# Varying a helical minibinder against a Bacillota methyltransferase domain

A phenylalanine in a loop stands out among the mostly charged residues of this site on a methyltransferase small domain-containing protein from Bacillota. The starting binder, 80 residues long, laid two helices against it and the neighboring strands.

Target: MNHYYTDNVDLISQKKQIEFYYRNHSISFITDHGVFSKDRVDYGSHVLLEAIEINDEKSLLDIGCGYGAMGISLKKAYPSLYVEMIDINNRALSLAQENIRLNHLNNIISYNSYCLEEVKNSFDIIISNPPIRAGKQVVGKIIKDSYDHLNNQGKLVIVIQKKQGAPSAKRLMEETYGFCEILKRDKGYYILCSQR

Starting binder: SSEEDEEEERILQRIARELQEERRFVSRVADIVEEAIDRSGGGDPELKAALKALDEELKALRKVLRITNRRIRELRRRAR

Backbone model:
């Protein structure tokens, strides 16, 4: 079909390279105006990355990875980590795959999944910065389904704005995992953490 | 010695349990203070200062837990 999706071509196809510094590592990302923030890593992702602690964890899942800001940053800072990155948006995944190559990373993959439906492995840590448009149903599904994809004592870490449902997400995490704490509050962004 | 390491691990495990209990308690208190802030219209500076202090306490507790757990893992690796 030749529908004129091209009436948005300049907004959709404006790839740019940005630089990000994380825990003494320089990371390059190719982004796209039609999909993501163009000038820097999203602030919610930044807050999560500053709050997260990687100690003995060996495997990580990034849900709703976008162009790979969080999953790639963590892989770069912790090279022994095995990383899977998932998103429903194939344009986002194309950028994530390009960014894996751009940063010369191994033992990191990306693939299409709605929430965790295509996920077959279990992980020591699961992270997500779900987009506001995902809505409470999707956030709830991520919270509930992550439980069975966490290894023993594995952690779910998500970033949600207080005004965009962080309190209700926290209650659901408490119900699902037995405990949920706020690792960091920063400009209305809450970093929520539960452990299996 | 192996006996010294086993005793140190037991002590560290007790410390970790006490710190986990305190972390959970302080987290619940922070939740209550935040609810009070919300009920007061979001602007009470004393309650905001209290919440900030509780968040700093939680950060410190997580740091001590991290150090404690790292040492426990080191002792377990030596015991194989």

All structures and binding effects here are model predictions, and experiments might disagree. Each variant was built on and compared with the template, the best design up to that point. Mutations always refer to the binder.

## A30I/L51F/R62F

A30I/L51F/R62F was predicted to impair binding severely, and no reliable complex emerged. Binder R62 had paired with target E181 and hydrogen-bonded to the L183 backbone, neither of which a phenylalanine side chain can do. The other mutations may have crowded target R185.

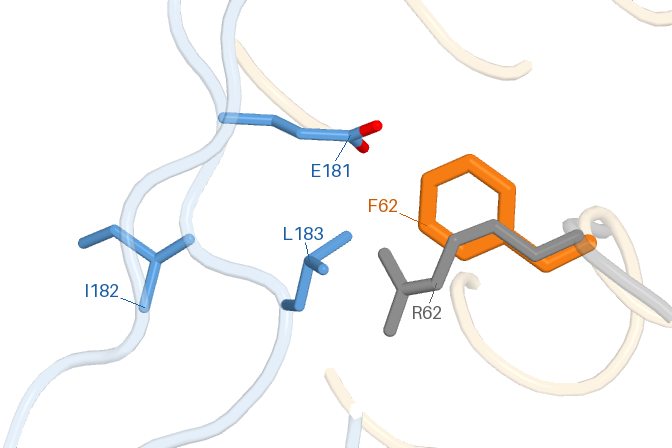
R62F near target E181, I182 and L183, with the old side chain gray, the new one orange and the target blue. Each close-up shows one of several predicted models, with close polar atoms joined by dashes; the text goes by what most predictions agree on, which may be fewer bonds.

## R23Y/R24K/R73H

R23Y/R24K/R73H was predicted to bind more weakly. In a shifted pose, Y23 and K24 hydrogen-bonded to the target backbone at I182 and G178. That apparently did not make up for the arginines' lost salt bridges to target E181 and D56.

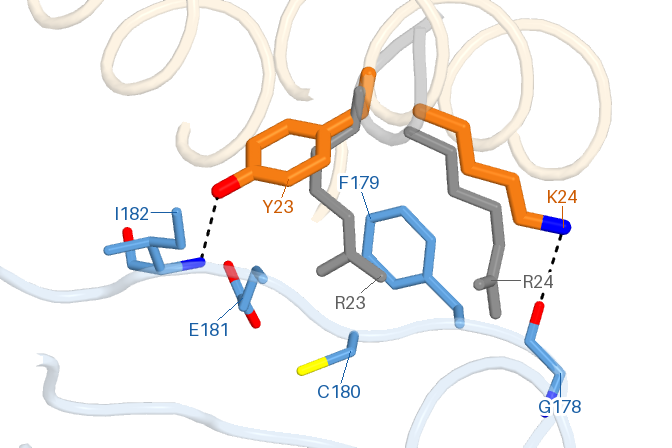
R23Y/R24K beside target G178 through I182.

## S27Y/D55E/R73S

S27Y/D55E/R73S was computed to be highly unfavorable, leaving the binder's placement uncertain. Tyrosine may have been too large where S27 had rested against target F179, and serine could not replace R73's salt bridge to target D56.

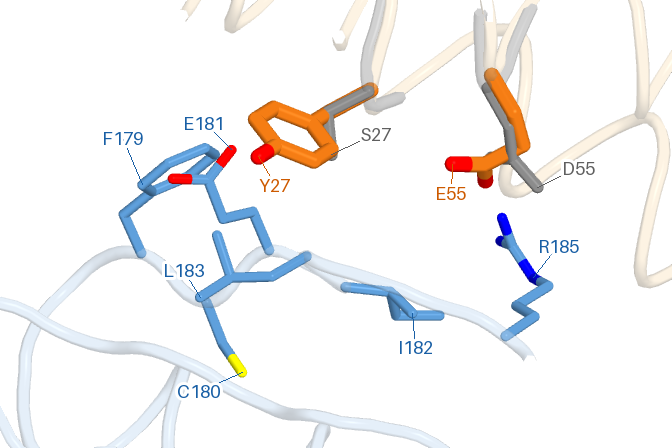
S27Y/D55E with target F179, E181 and R185.

## R23V/E34D/A50L/D55L

For R23V/E34D/A50L/D55L, predicted binding was far weaker, with no dependable pose. Valine and leucine removed the charges that had paired with target E181 and R185, a plausible cost on so polar a surface.

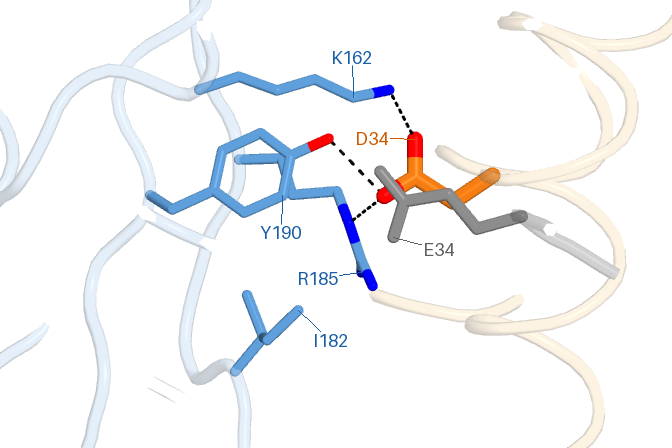
E34D among target K162, I182, R185 and Y190.

## R23Y/A30G/L51I/D55N

R23Y/A30G/L51I/D55N was predicted to impair binding greatly and could not be placed with confidence. The charged partners of target E181 and R185 at positions 23 and 55 were neutralized, and glycine may have loosened the first helix.

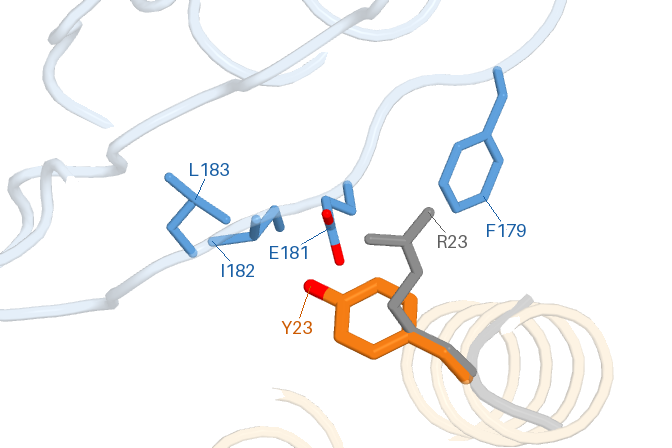
R23Y near target F179 and E181.

## R24L/D38E/D55Y

R24L/D38E/D55Y was predicted to bind much more weakly, without a trustworthy complex. Leucine could in principle still lean on target F179, and glutamate still pair with K162. Replacing D55 with a bulky, neutral ring beside target R185 was the likelier problem.

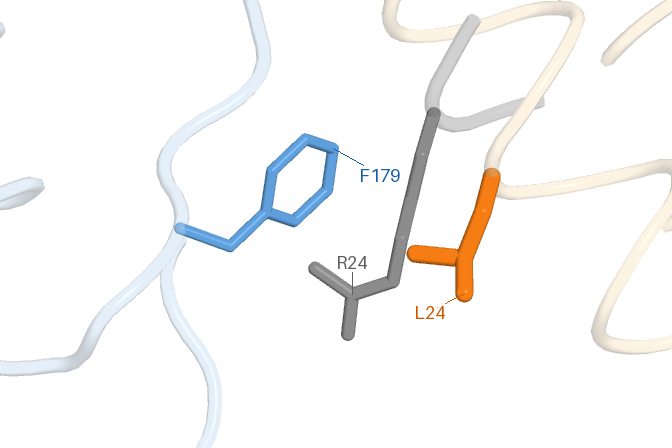
R24L next to target F179.

## R23K/R24K/E34I/D38N

R23K/R24K/E34I/D38N was computed to be strongly unfavorable and gave no convincing pose. Binder E34 and D38 had both formed salt bridges with target K162, and E34 also reached R185 and Y190. Removing both acids may have left that basic patch poorly matched.

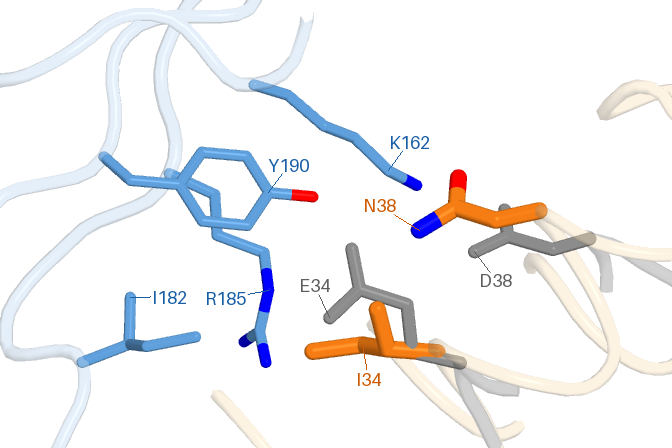
E34I/D38N facing target K162, R185 and Y190.

## E34D/L51A/R66E

E34D/L51A/R66E was predicted to impair binding. The shorter D34 held target R185 but lost K162 and Y190, while A51 fell short of R185. Charge reversal at position 66 broke the salt bridge to target E53.

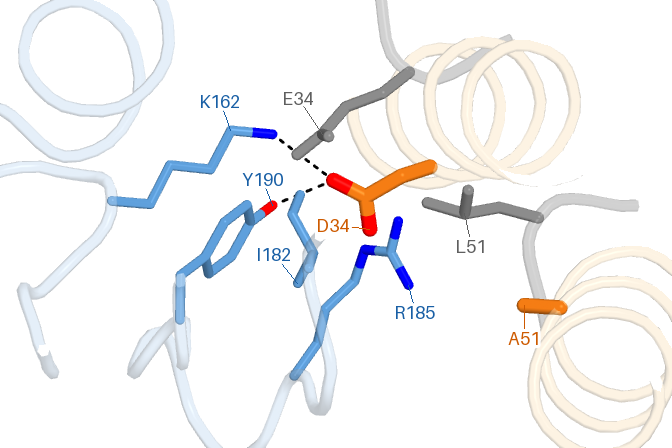
E34D/L51A near target K162, R185 and Y190.

## R23V/E56D/R66A

Predicted binding fell steeply with R23V/E56D/R66A, and the pose was unresolved. Binder E56 had made no lasting contact, so suspicion fell on the combined loss of the arginines paired with target E181 and E53.

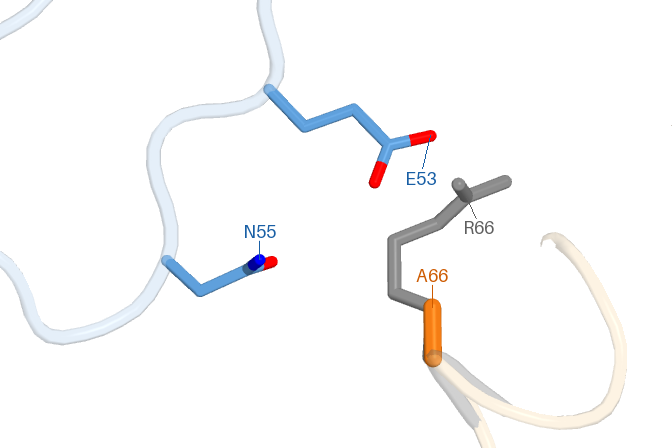
R66A opposite target E53 and N55.

## D38S/D55E/R73Y

D38S/D55E/R73Y was predicted to bind more weakly. E55 preserved the salt bridge to target R185, but S38 only grazed K162, and Y73 lost hold of target D56. Those missing charge pairs probably mattered more than the longer acid.

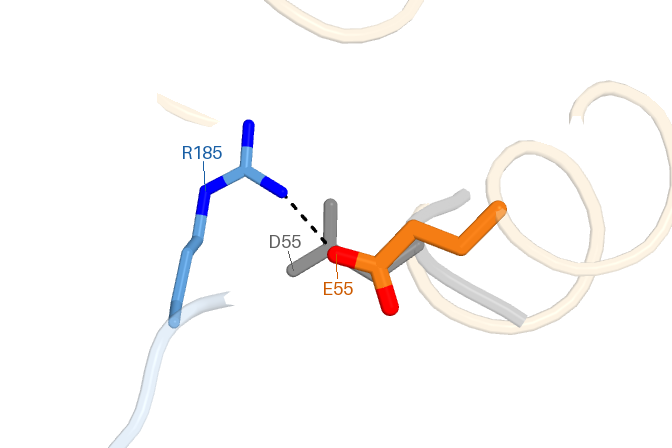
D55E beside target R185.

## Q13E/E34D/R66A/N69W

Q13E/E34D/R66A/N69W was predicted to improve binding greatly and became the template. Binder N69 had made no steady contact, whereas W69 laid its broad ring against target Q153. D34 kept target R185 and Y190 but gave up K162, A66 dropped the bridge to E53, and E13 stayed clear of the target. Elsewhere, binder R23 added contacts with target F179 and Q195.

Because E34D and R66A had also appeared in weaker variants, tryptophan was an appealing explanation, though it was never tested alone.

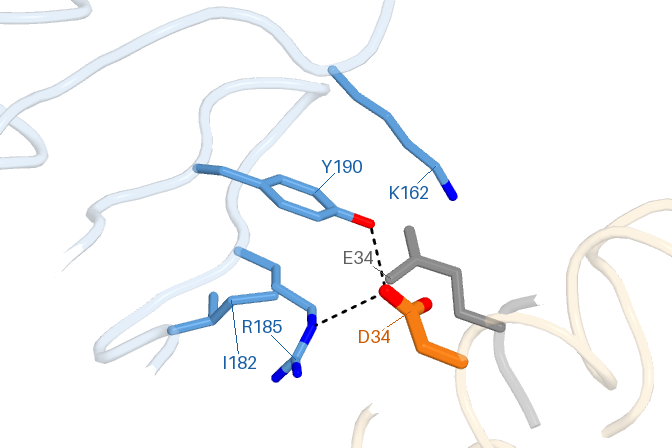
E34D with target K162, I182, R185 and Y190.

## Q20N/D31Y/D34S/A66S

Against this new template, Q20N/D31Y/D34S/A66S was computed to be very unfavorable, with no credible pose. It removed the acids paired with target K170 and R185. Any relief of repulsion between binder D31 and target E174 was apparently insufficient.

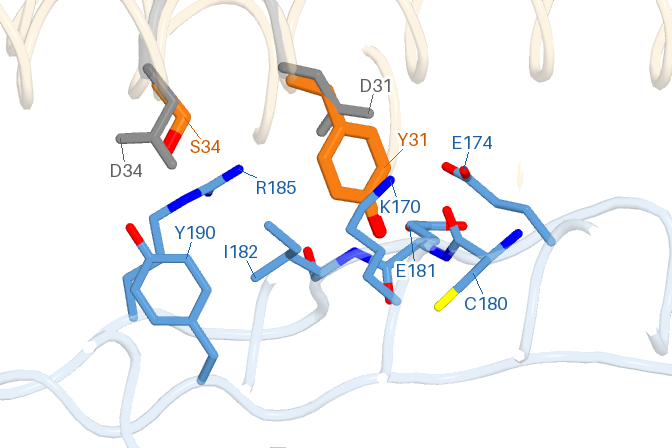
D31Y/D34S near target K170, E174, R185 and Y190.

## E3R/Q20D/W69R/R70K

E3R/Q20D/W69R/R70K was predicted to bind far more weakly. The pose shifted and none of the new side chains engaged the target. W69's contact with target Q153 vanished, as did R70's salt bridge to D56, and binder R23 and R24 came away from F179.

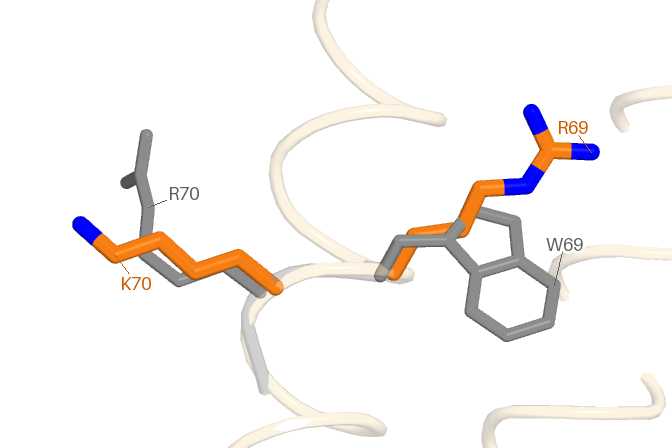
W69R/R70K, with no target residue close enough to draw.

## D38W/K59R/R62H

D38W/K59R/R62H was predicted to impair binding sharply, and no reliable pose was found. In the template, R62 bridged target E53 and E181, a role for which histidine is short and mostly uncharged. Tryptophan also removed the acid facing target K162.

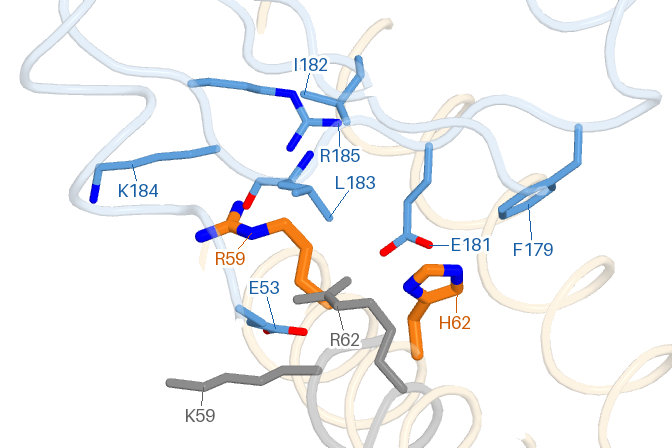
K59R/R62H near target E53, E181 and L183.

## Q20F/R23M/D55N/R76Y

Q20F/R23M/D55N/R76Y was computed to be markedly unfavorable, its placement uncertain. Methionine might cover target F179 but could not reproduce R23's polar bonds to E181 and Q195. Asparagine at position 55 also withdrew a charge from beside target R185.

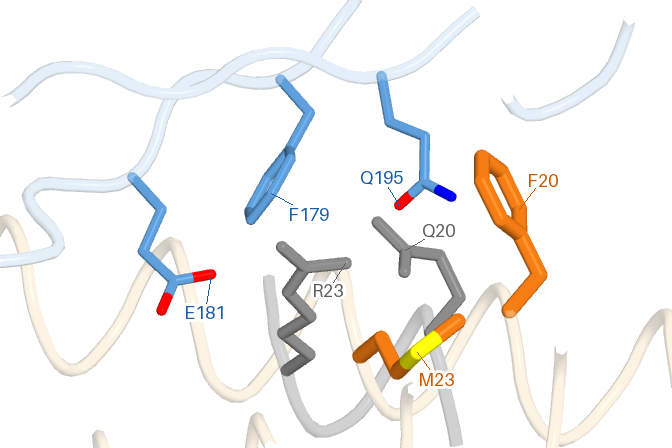
Q20F/R23M around target F179, E181 and Q195.

## S27N/D34M/K52E

S27N/D34M/K52E was predicted to bind more tightly and was carried forward. N27 kept serine's contact with target F179, reached E181 and hydrogen-bonded to the C180 backbone. M34 traded aspartate's polar bonds for contact with target I182, R185 and Y190, while position 52 remained out of contact.

Flexible methionine plausibly suited the nonpolar parts of those side chains, with binder D55 still supplying R185's countercharge. The contributions of N27 and M34 could not be separated.

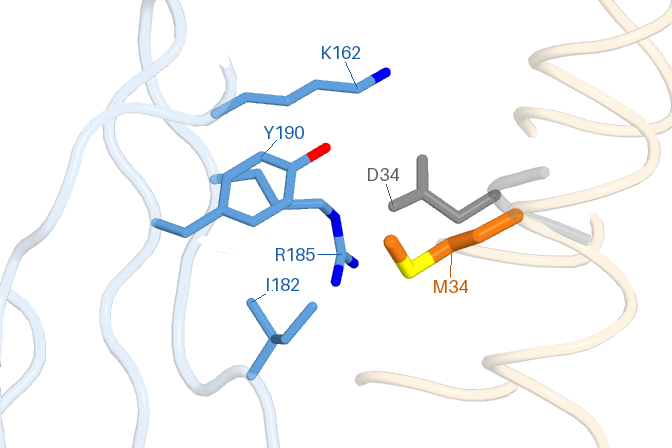
D34M among target K162, I182, R185 and Y190.

## M34D/D55L/R70K

M34D/D55L/R70K was predicted to impair binding substantially. D34 regained its salt bridge to target R185 but gave up methionine's contacts with I182 and Y190, and L55 lost R185 altogether. K70 still paired with target D56, yet the pose shifted and binder R23 lost its bonds to E181 and Q195. An acid at position 34 apparently could not stand in for M34 and D55 together.

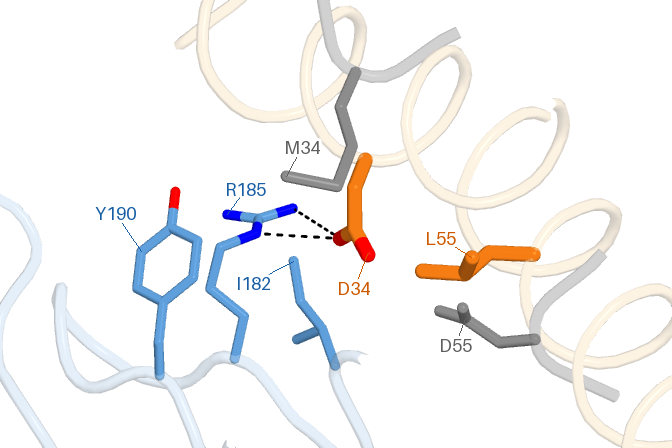
M34D/D55L near target I182, R185 and Y190.

## What this target wants from a binder

The best design was the S27N/D34M/K52E variant, which differed from the start by Q13E/S27N/E34M/K52E/R66A/N69W. It was predicted to bind far more tightly than the starting binder, with a confidently modelled interface.

Final binder: SSEEDEEEERILERIARELQEERRFVNRVADIVMEAIDRSGGGDPELKAALEALDEELKALRKVLAITWRRIRELRRRAR

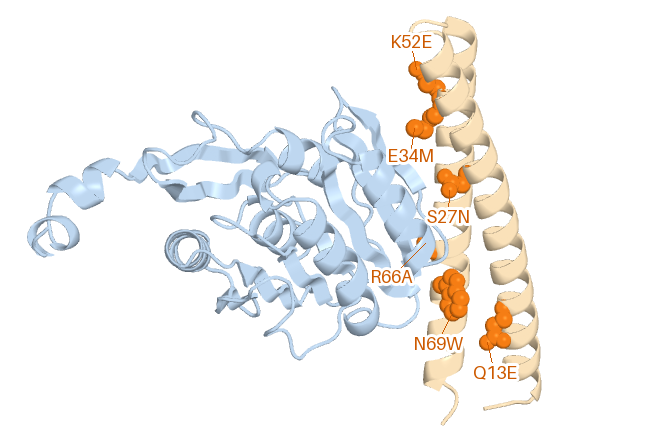
The final complex, with the target pale blue, the binder pale orange and side chains that differ from the start as orange spheres.

The predictions favored matching the target's charges along both helices. Binder arginines at 23 and 62 met target E181, with R62 also reaching E53, and those at 70 and 73 met D56. Binder aspartates at 31, 38 and 55 met target K170, K162 and R185, respectively.

Within that frame, the predictions favored close-fitting neutral side chains. These were asparagine at 27, joining R23 and R24 around target F179; methionine at 34 against I182, R185 and Y190; leucine at 51 against R185; and tryptophan at 69 against Q153.

They argued against stripping several charge pairs at once, and every variant that replaced R23, D38, D55, R62 or R73 was predicted to bind more weakly. Not every salt bridge was needed, since those at 34 and 66 were absent from the best design. Because mutations always came in groups, these preferences are inferences about combinations and remain less certain for any single position.